Biochemist: The target is a resolvase/invertase-type recombinase catalytic domain-containing protein from Streptomyces.

Its sequence is: MGVERFKVIVYVCTAANADLSLSRQECIEHAEMYGWDVVATIVDNTGLSAPQGRTGLSEAVERIKANEAGAILTAYRSMISPRQDEYDQIVAEVEEVGGFLAVRDRER

The starting nanobody, numbered sequentially along the chain, is: EVQLVESGGGLVQAGGSLRLSCVASGIISDDQPMAWYRQPPGNERDWVATIYGRNTHYADSVKGRFTVSRDNAKNTLYLQMNSLEPEDTATYYCWDYSRGIWGQGTLVTVSS

Structural biologist: Every structure and outcome here is computed by a prediction model, not measured in an experiment.

Biochemist: What happens with Y52E in the nanobody's CDR2 and Y97R in its CDR3?

Structural biologist: Predicted binding is greatly reduced, so the starting design remains our reference. There, binder Tyr52 lies against target Phe100, and binder Tyr97 against target Trp36. Charged replacements probably suit these aromatic partners poorly, but the variant has no reliable pose to inspect.

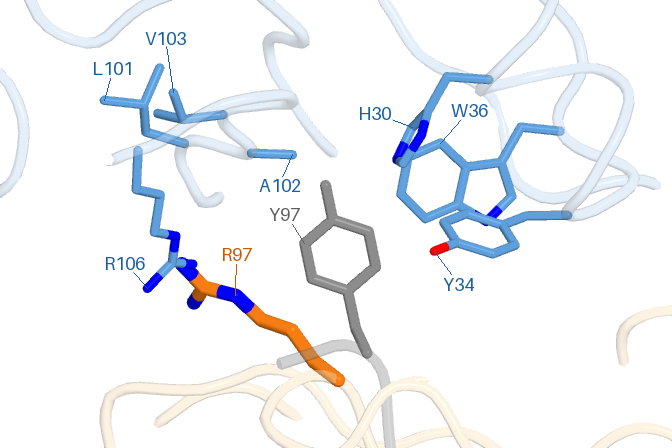
Y97R is overlaid on the earlier pose near target Tyr34 and Trp36, with the old side chain gray, the new one orange and target residues blue. Only one of the repeated predictions is pictured each time, with dashes for its possible hydrogen bonds; a bond that most other predictions lack is treated as absent in the text.

Biochemist: How about H57V in CDR2 with Y97I?

Structural biologist: This is expected to be a weaker binder. In the reference, binder His57 touches target Phe6 and hydrogen-bonds to the backbone of target Gly98. Valine's side chain cannot make that bond, and isoleucine lacks tyrosine's flat face, though where either settles is uncertain.

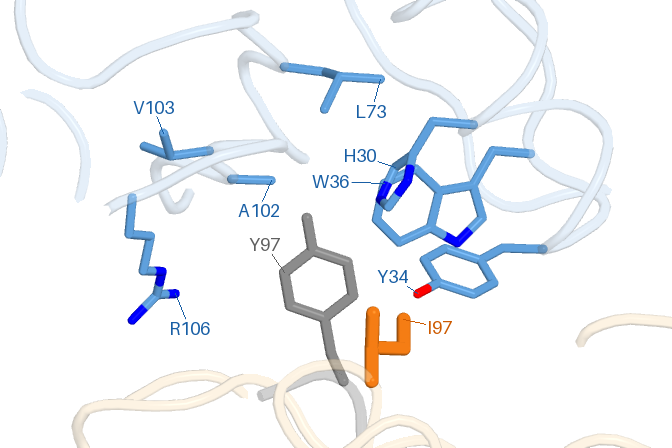
Y97I is overlaid on the earlier pose near target Tyr34 and Trp36.

Biochemist: And A59M in CDR2 with Y97R?

Structural biologist: Predicted binding is reduced. The binder's small Ala59 rests against target Glu4, where methionine might not fit, while arginine again removes the ring beside target Trp36. The variant cannot be placed confidently, and either change could be responsible.

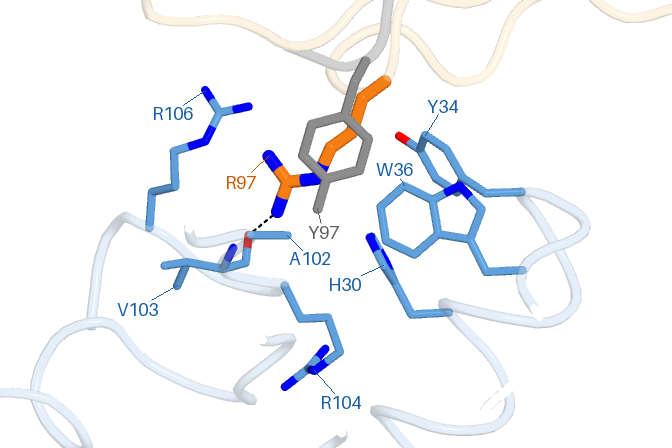
Y97R is shown with target His30, Tyr34 and Trp36.

Biochemist: What does G100A in CDR3 do?

Structural biologist: It leaves predicted binding essentially unchanged and is not kept. Glycine and alanine both only graze target Tyr34, so a methyl group seems to add little.

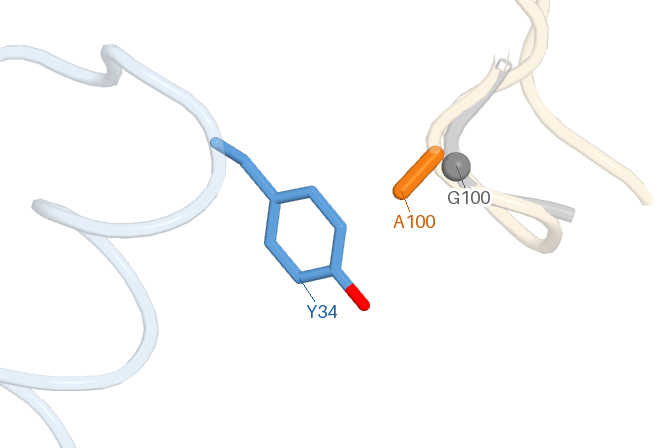
G100A appears beside target Tyr34, with the old binder overlaid on the new pose.

Biochemist: What about P33V in CDR1 with G100Q?

Structural biologist: Predicted binding is greatly improved, and this variant becomes the reference. Binder Val33 meets target Phe100, as proline did, while binder Gln100 now lies along target Tyr34 and hydrogen-bonds to it. Binder Trp95 and Tyr97 also gain contacts with target Trp36 and His30, respectively. Glutamine's reach and polar tip offer a plausible explanation, but valine may contribute too.

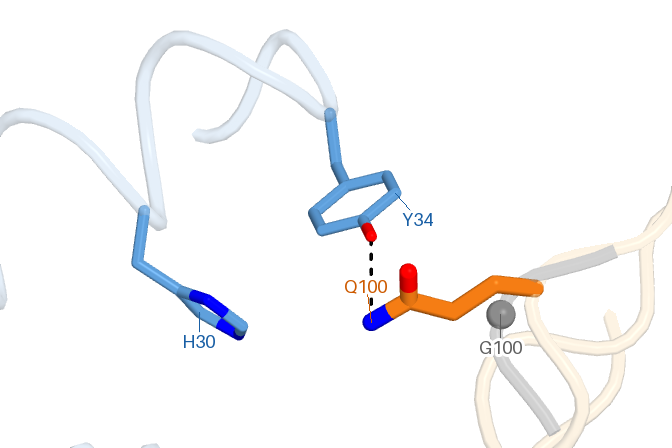
G100Q is shown with target His30 and Tyr34.

Biochemist: How does N55E in CDR2 fare?

Structural biologist: A much weaker binder is expected. Binder Asn55 hydrogen-bonds to the backbone of target Glu95 and Gly99. Glutamate still touches target Gly98 but loses both bonds, probably because its carboxylate cannot donate hydrogen bonds as an amide can.

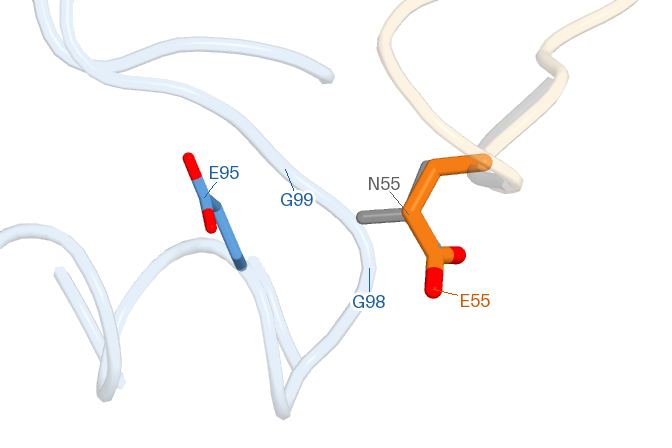
N55E is shown with target Glu95, Gly98 and Gly99.

Biochemist: And A59H by itself?

Structural biologist: Predicted binding is sharply reduced. Histidine still contacts target Glu4, but binder Trp47 and Ser61 lose their backbone hydrogen bonds to that residue, and binder Tyr52 loses its bond to target Glu95. The larger side chain seems to shift the interface, at a cost that a new salt bridge from binder Arg54 to target Glu96 does not repay.

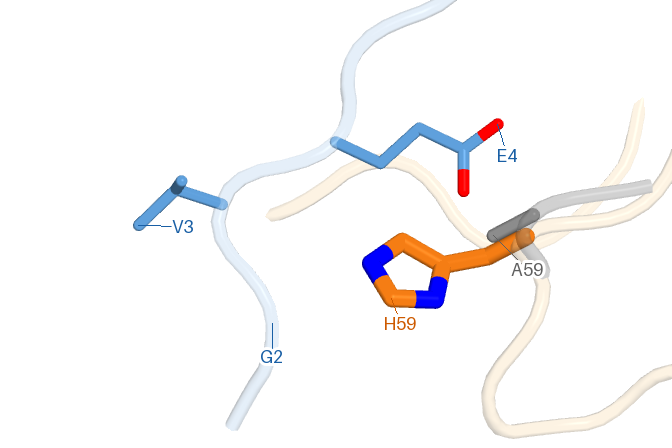
A59H appears beside target Gly2, Val3 and Glu4.

Biochemist: What comes of H57F?

Structural biologist: This is expected to be a stronger binder, and it becomes the reference. Binder Phe57 gives up histidine's bond to target Gly98, keeps its contacts with target Phe6 and Gly70, and reaches target Phe100. A nonpolar ring apparently suits this aromatic patch better. The backbone of binder Ser98 also gains a hydrogen bond to target Arg106.

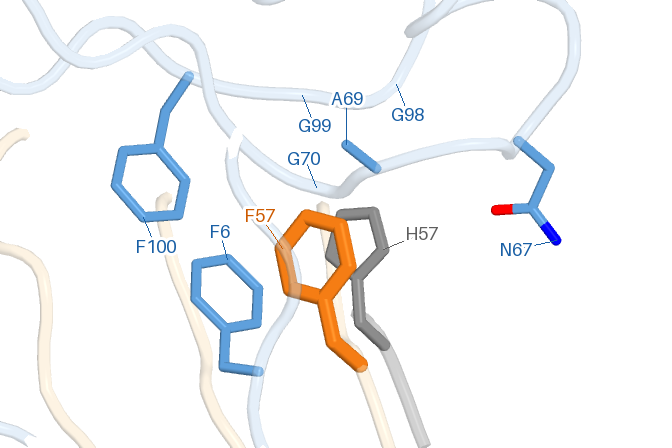
H57F is shown with target Phe6, Gly70, Gly98 and Phe100.

Biochemist: What about V33F with A59L?

Structural biologist: Predicted binding is reduced. Binder Phe33 adds contacts with target Phe6 and Trp36, and binder Leu59 stays against target Glu4. However, binder Asn55 loses both bonds to the target backbone, and binder Phe57 leaves target Phe100. Extra bulk at either changed position may displace CDR2.

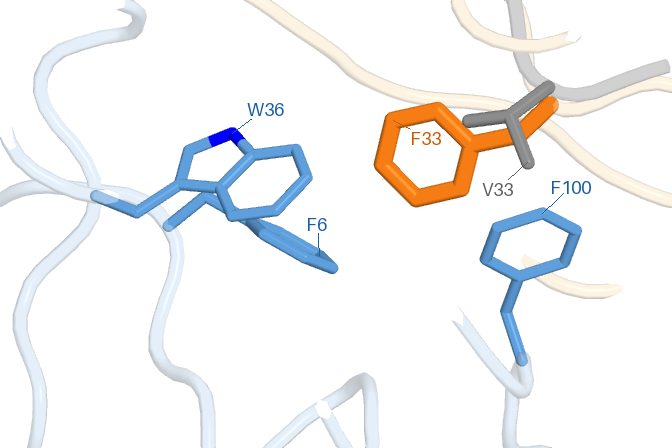
V33F appears with target Phe6, Trp36 and Phe100.

Biochemist: And A59Y with Q100I?

Structural biologist: That pair is expected to give a far weaker binder. Tyrosine touches target Glu4, but binder Ser61 stops hydrogen-bonding to it. Isoleucine rests on target Tyr34 without glutamine's hydrogen bond, and the link from binder Ser98 to target Arg106 goes too. Both changes plausibly cost polar contacts.

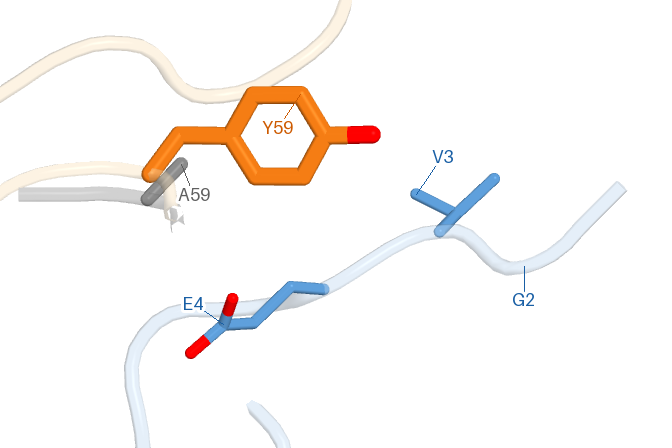
A59Y is shown with target Gly2, Val3 and Glu4.

Biochemist: How do V33Y and the CDR3 change S98I work together?

Structural biologist: Predicted binding is greatly reduced. Binder Tyr33 touches target Phe6, Trp36 and Phe100 and hydrogen-bonds to the tryptophan, while binder Ile98 loses the backbone bond to target Arg106. These contacts do not readily explain so large a drop.

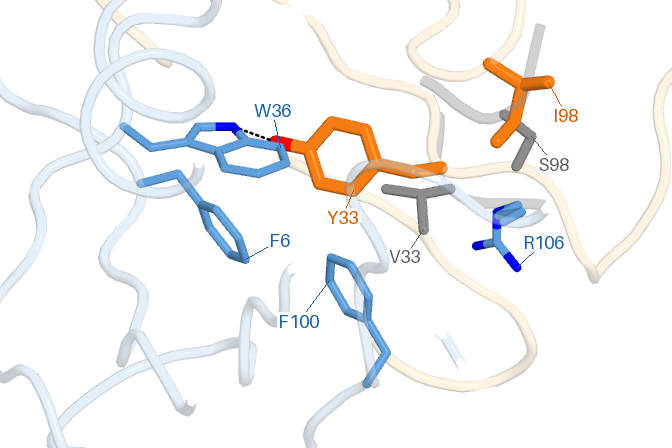
V33Y and S98I appear with target Phe6, Trp36, Phe100 and Arg106.

Biochemist: What happens with F57V and Y97Q?

Structural biologist: The prediction is a much weaker binder, with no dependable pose. In the reference, binder Tyr97 nestles among target His30, Tyr34, Trp36 and Ala102, hydrogen-bonding to the histidine. Removing its ring along with that of binder Phe57 probably strips packing from two aromatic patches at once.

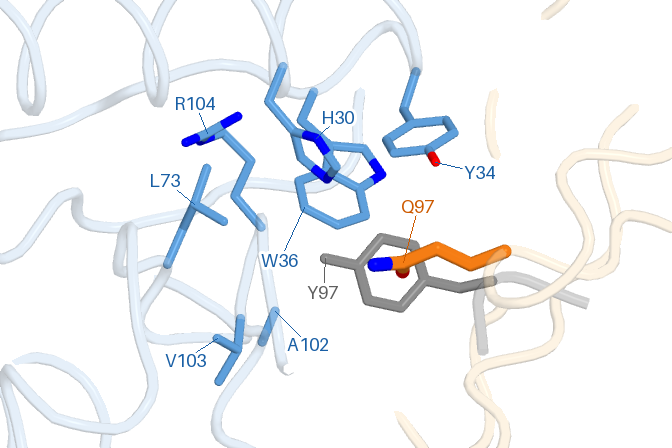
Y97Q is shown with target His30, Tyr34, Trp36 and Ala102.

Biochemist: And Y52F with Y97H?

Structural biologist: Predicted binding is strongly reduced, although both positions stay aromatic. Binder Phe52 retains its packing but lacks the hydroxyl that bonded to target Glu95. Binder His97 loses the bond to target His30 and the contact with target Ala102. Binder Trp95 also parts from target Trp36. The tyrosine hydroxyls may matter, though this variant cannot separate their roles.

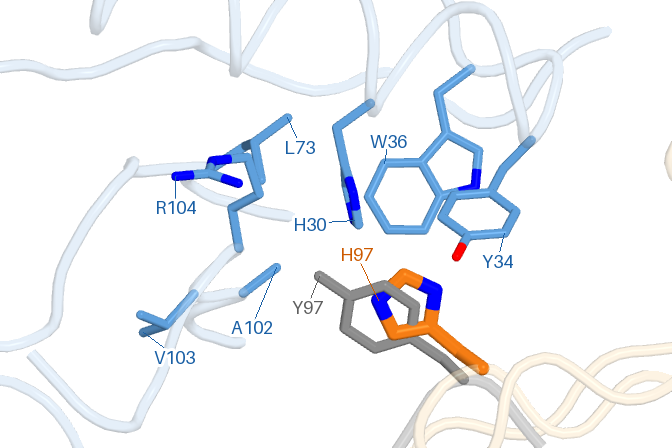
Y97H appears with target His30, Tyr34, Trp36 and Ala102.

Biochemist: What about A59F with Y97N?

Structural biologist: This is expected to be a far weaker binder. Its placement is uncertain, so I can only infer that phenylalanine crowds target Glu4, or that asparagine is too small to cover the surface tyrosine occupied.

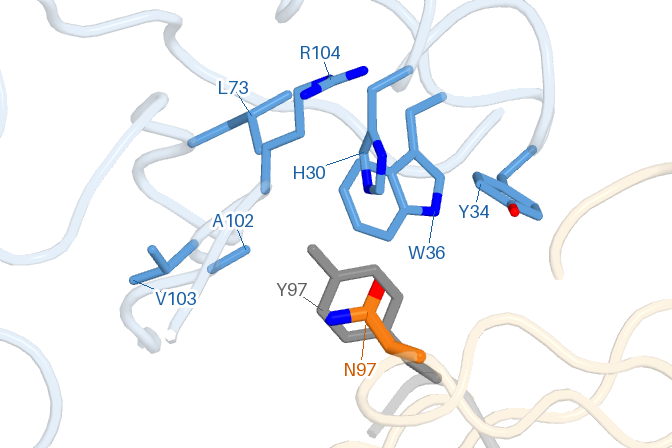
Y97N is shown with target His30, Tyr34 and Trp36.

Biochemist: How does the variant with F57H and Q100G compare?

Structural biologist: Restoring these two starting residues reduces predicted binding. Binder His57 regains the bond to target Gly98 but loses target Phe100, and binder Gly100 makes no lasting contact. Binder Ser98 also loses its bond to target Arg106. That fits the earlier gains, without showing how much each reversal costs.

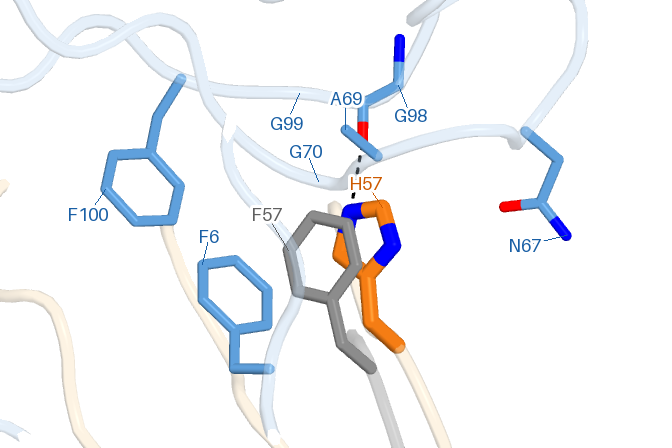
F57H appears with target Phe6, Gly70, Gly98 and Phe100.

Biochemist: And F57S alone?

Structural biologist: A weaker binder is expected. Serine only brushes target Phe6 and misses target Gly70 and Phe100, while binder Asn55 loses its bond to target Gly99. Binder Glu44 gains a salt bridge with target Arg5, but that apparently cannot replace the ring's packing.

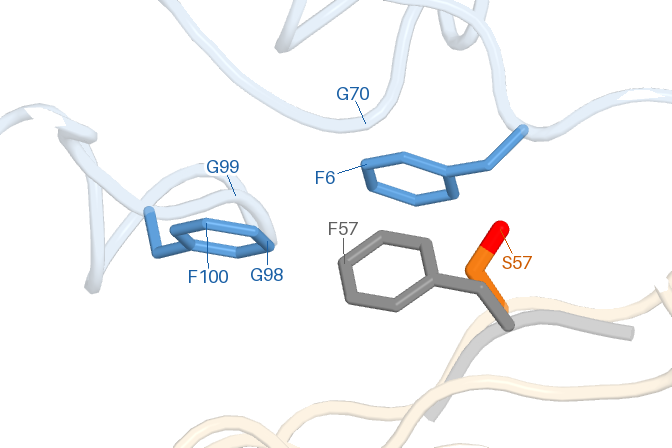
F57S is shown with target Phe6, Gly70 and Phe100.

Biochemist: What do S98Q and Q100D do?

Structural biologist: Predicted binding is improved, and both carry into the new reference. Binder Asp100 keeps the packing and hydrogen bond with target Tyr34, whereas binder Gln98 loses the backbone bond to target Arg106 and merely skims it. A carboxylate is a good acceptor for a tyrosine hydroxyl, but the contacts do not clearly explain the gain or assign it to either change.

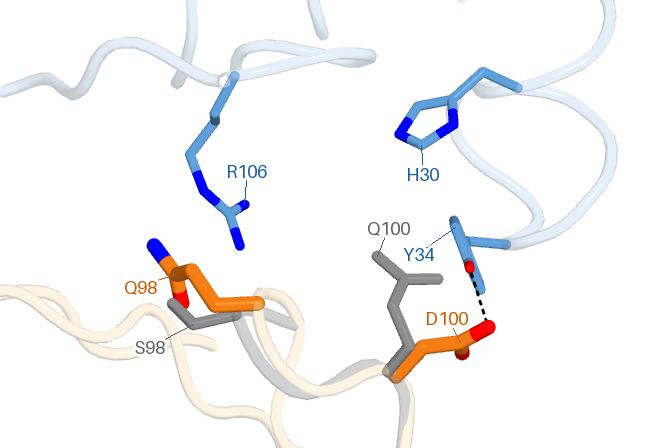
Q100D and S98Q appear with target His30, Tyr34 and Arg106.

Biochemist: How about F57I with Y97I?

Structural biologist: Predicted binding is greatly reduced. Binder Ile57 still meets target Phe6 and Gly70 but loses target Gly99 and Phe100. Binder Ile97 retains only target Trp36. Hydrophobicity alone seems insufficient, since these branched side chains cover less of the target than the rings did.

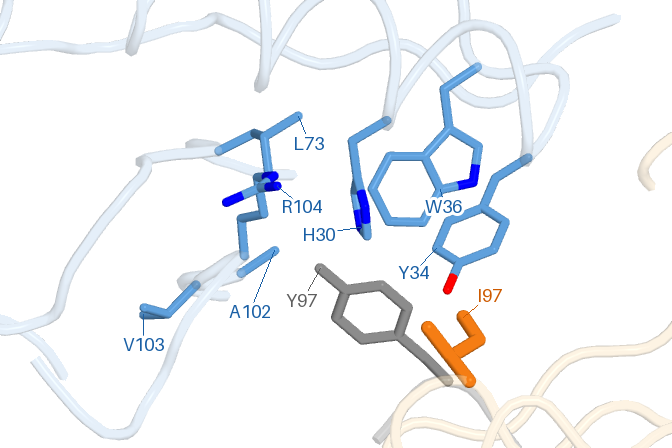
Y97I is shown with target His30, Tyr34, Trp36 and Ala102.

Biochemist: Which design is best overall?

Structural biologist: The one carrying P33V, H57F, S98Q and G100D relative to the start. It is expected to be a much stronger binder than the starting nanobody, and its interface is modelled with confidence.

Its sequence is: EVQLVESGGGLVQAGGSLRLSCVASGIISDDQVMAWYRQPPGNERDWVATIYGRNTFYADSVKGRFTVSRDNAKNTLYLQMNSLEPEDTATYYCWDYQRDIWGQGTLVTVSS

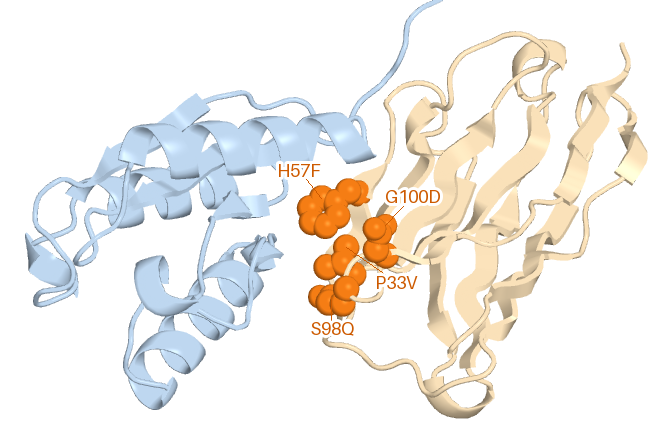
The final complex shows the target in pale blue and the binder in pale orange, with side chains that differ from the start as orange spheres.

Biochemist: So what does this target want from a binder?

Structural biologist: The predictions favor aromatic packing supported by well-placed hydrogen bonds. On the binder, that means phenylalanine at 57 against target Phe6 and Phe100, tyrosine at 97 among target His30, Tyr34 and Trp36, and tyrosine at 52 by target Glu95. The case for both tyrosines rests on paired changes.

They also favor asparagine at binder position 55 to bond with the target backbone, and aspartate or glutamine at 100 to engage target Tyr34. A small Ala59 appears to let the binder's framework residues Trp47 and Ser61 hold target Glu4, and compact valine suits binder position 33.

The binder changes to avoid are bulk at 59, glutamate at 55, loss of the ring at 57 and, judging from pairs, large rings at 33 or replacement of either tyrosine. A new contact can come with reduced predicted binding when existing ones are lost.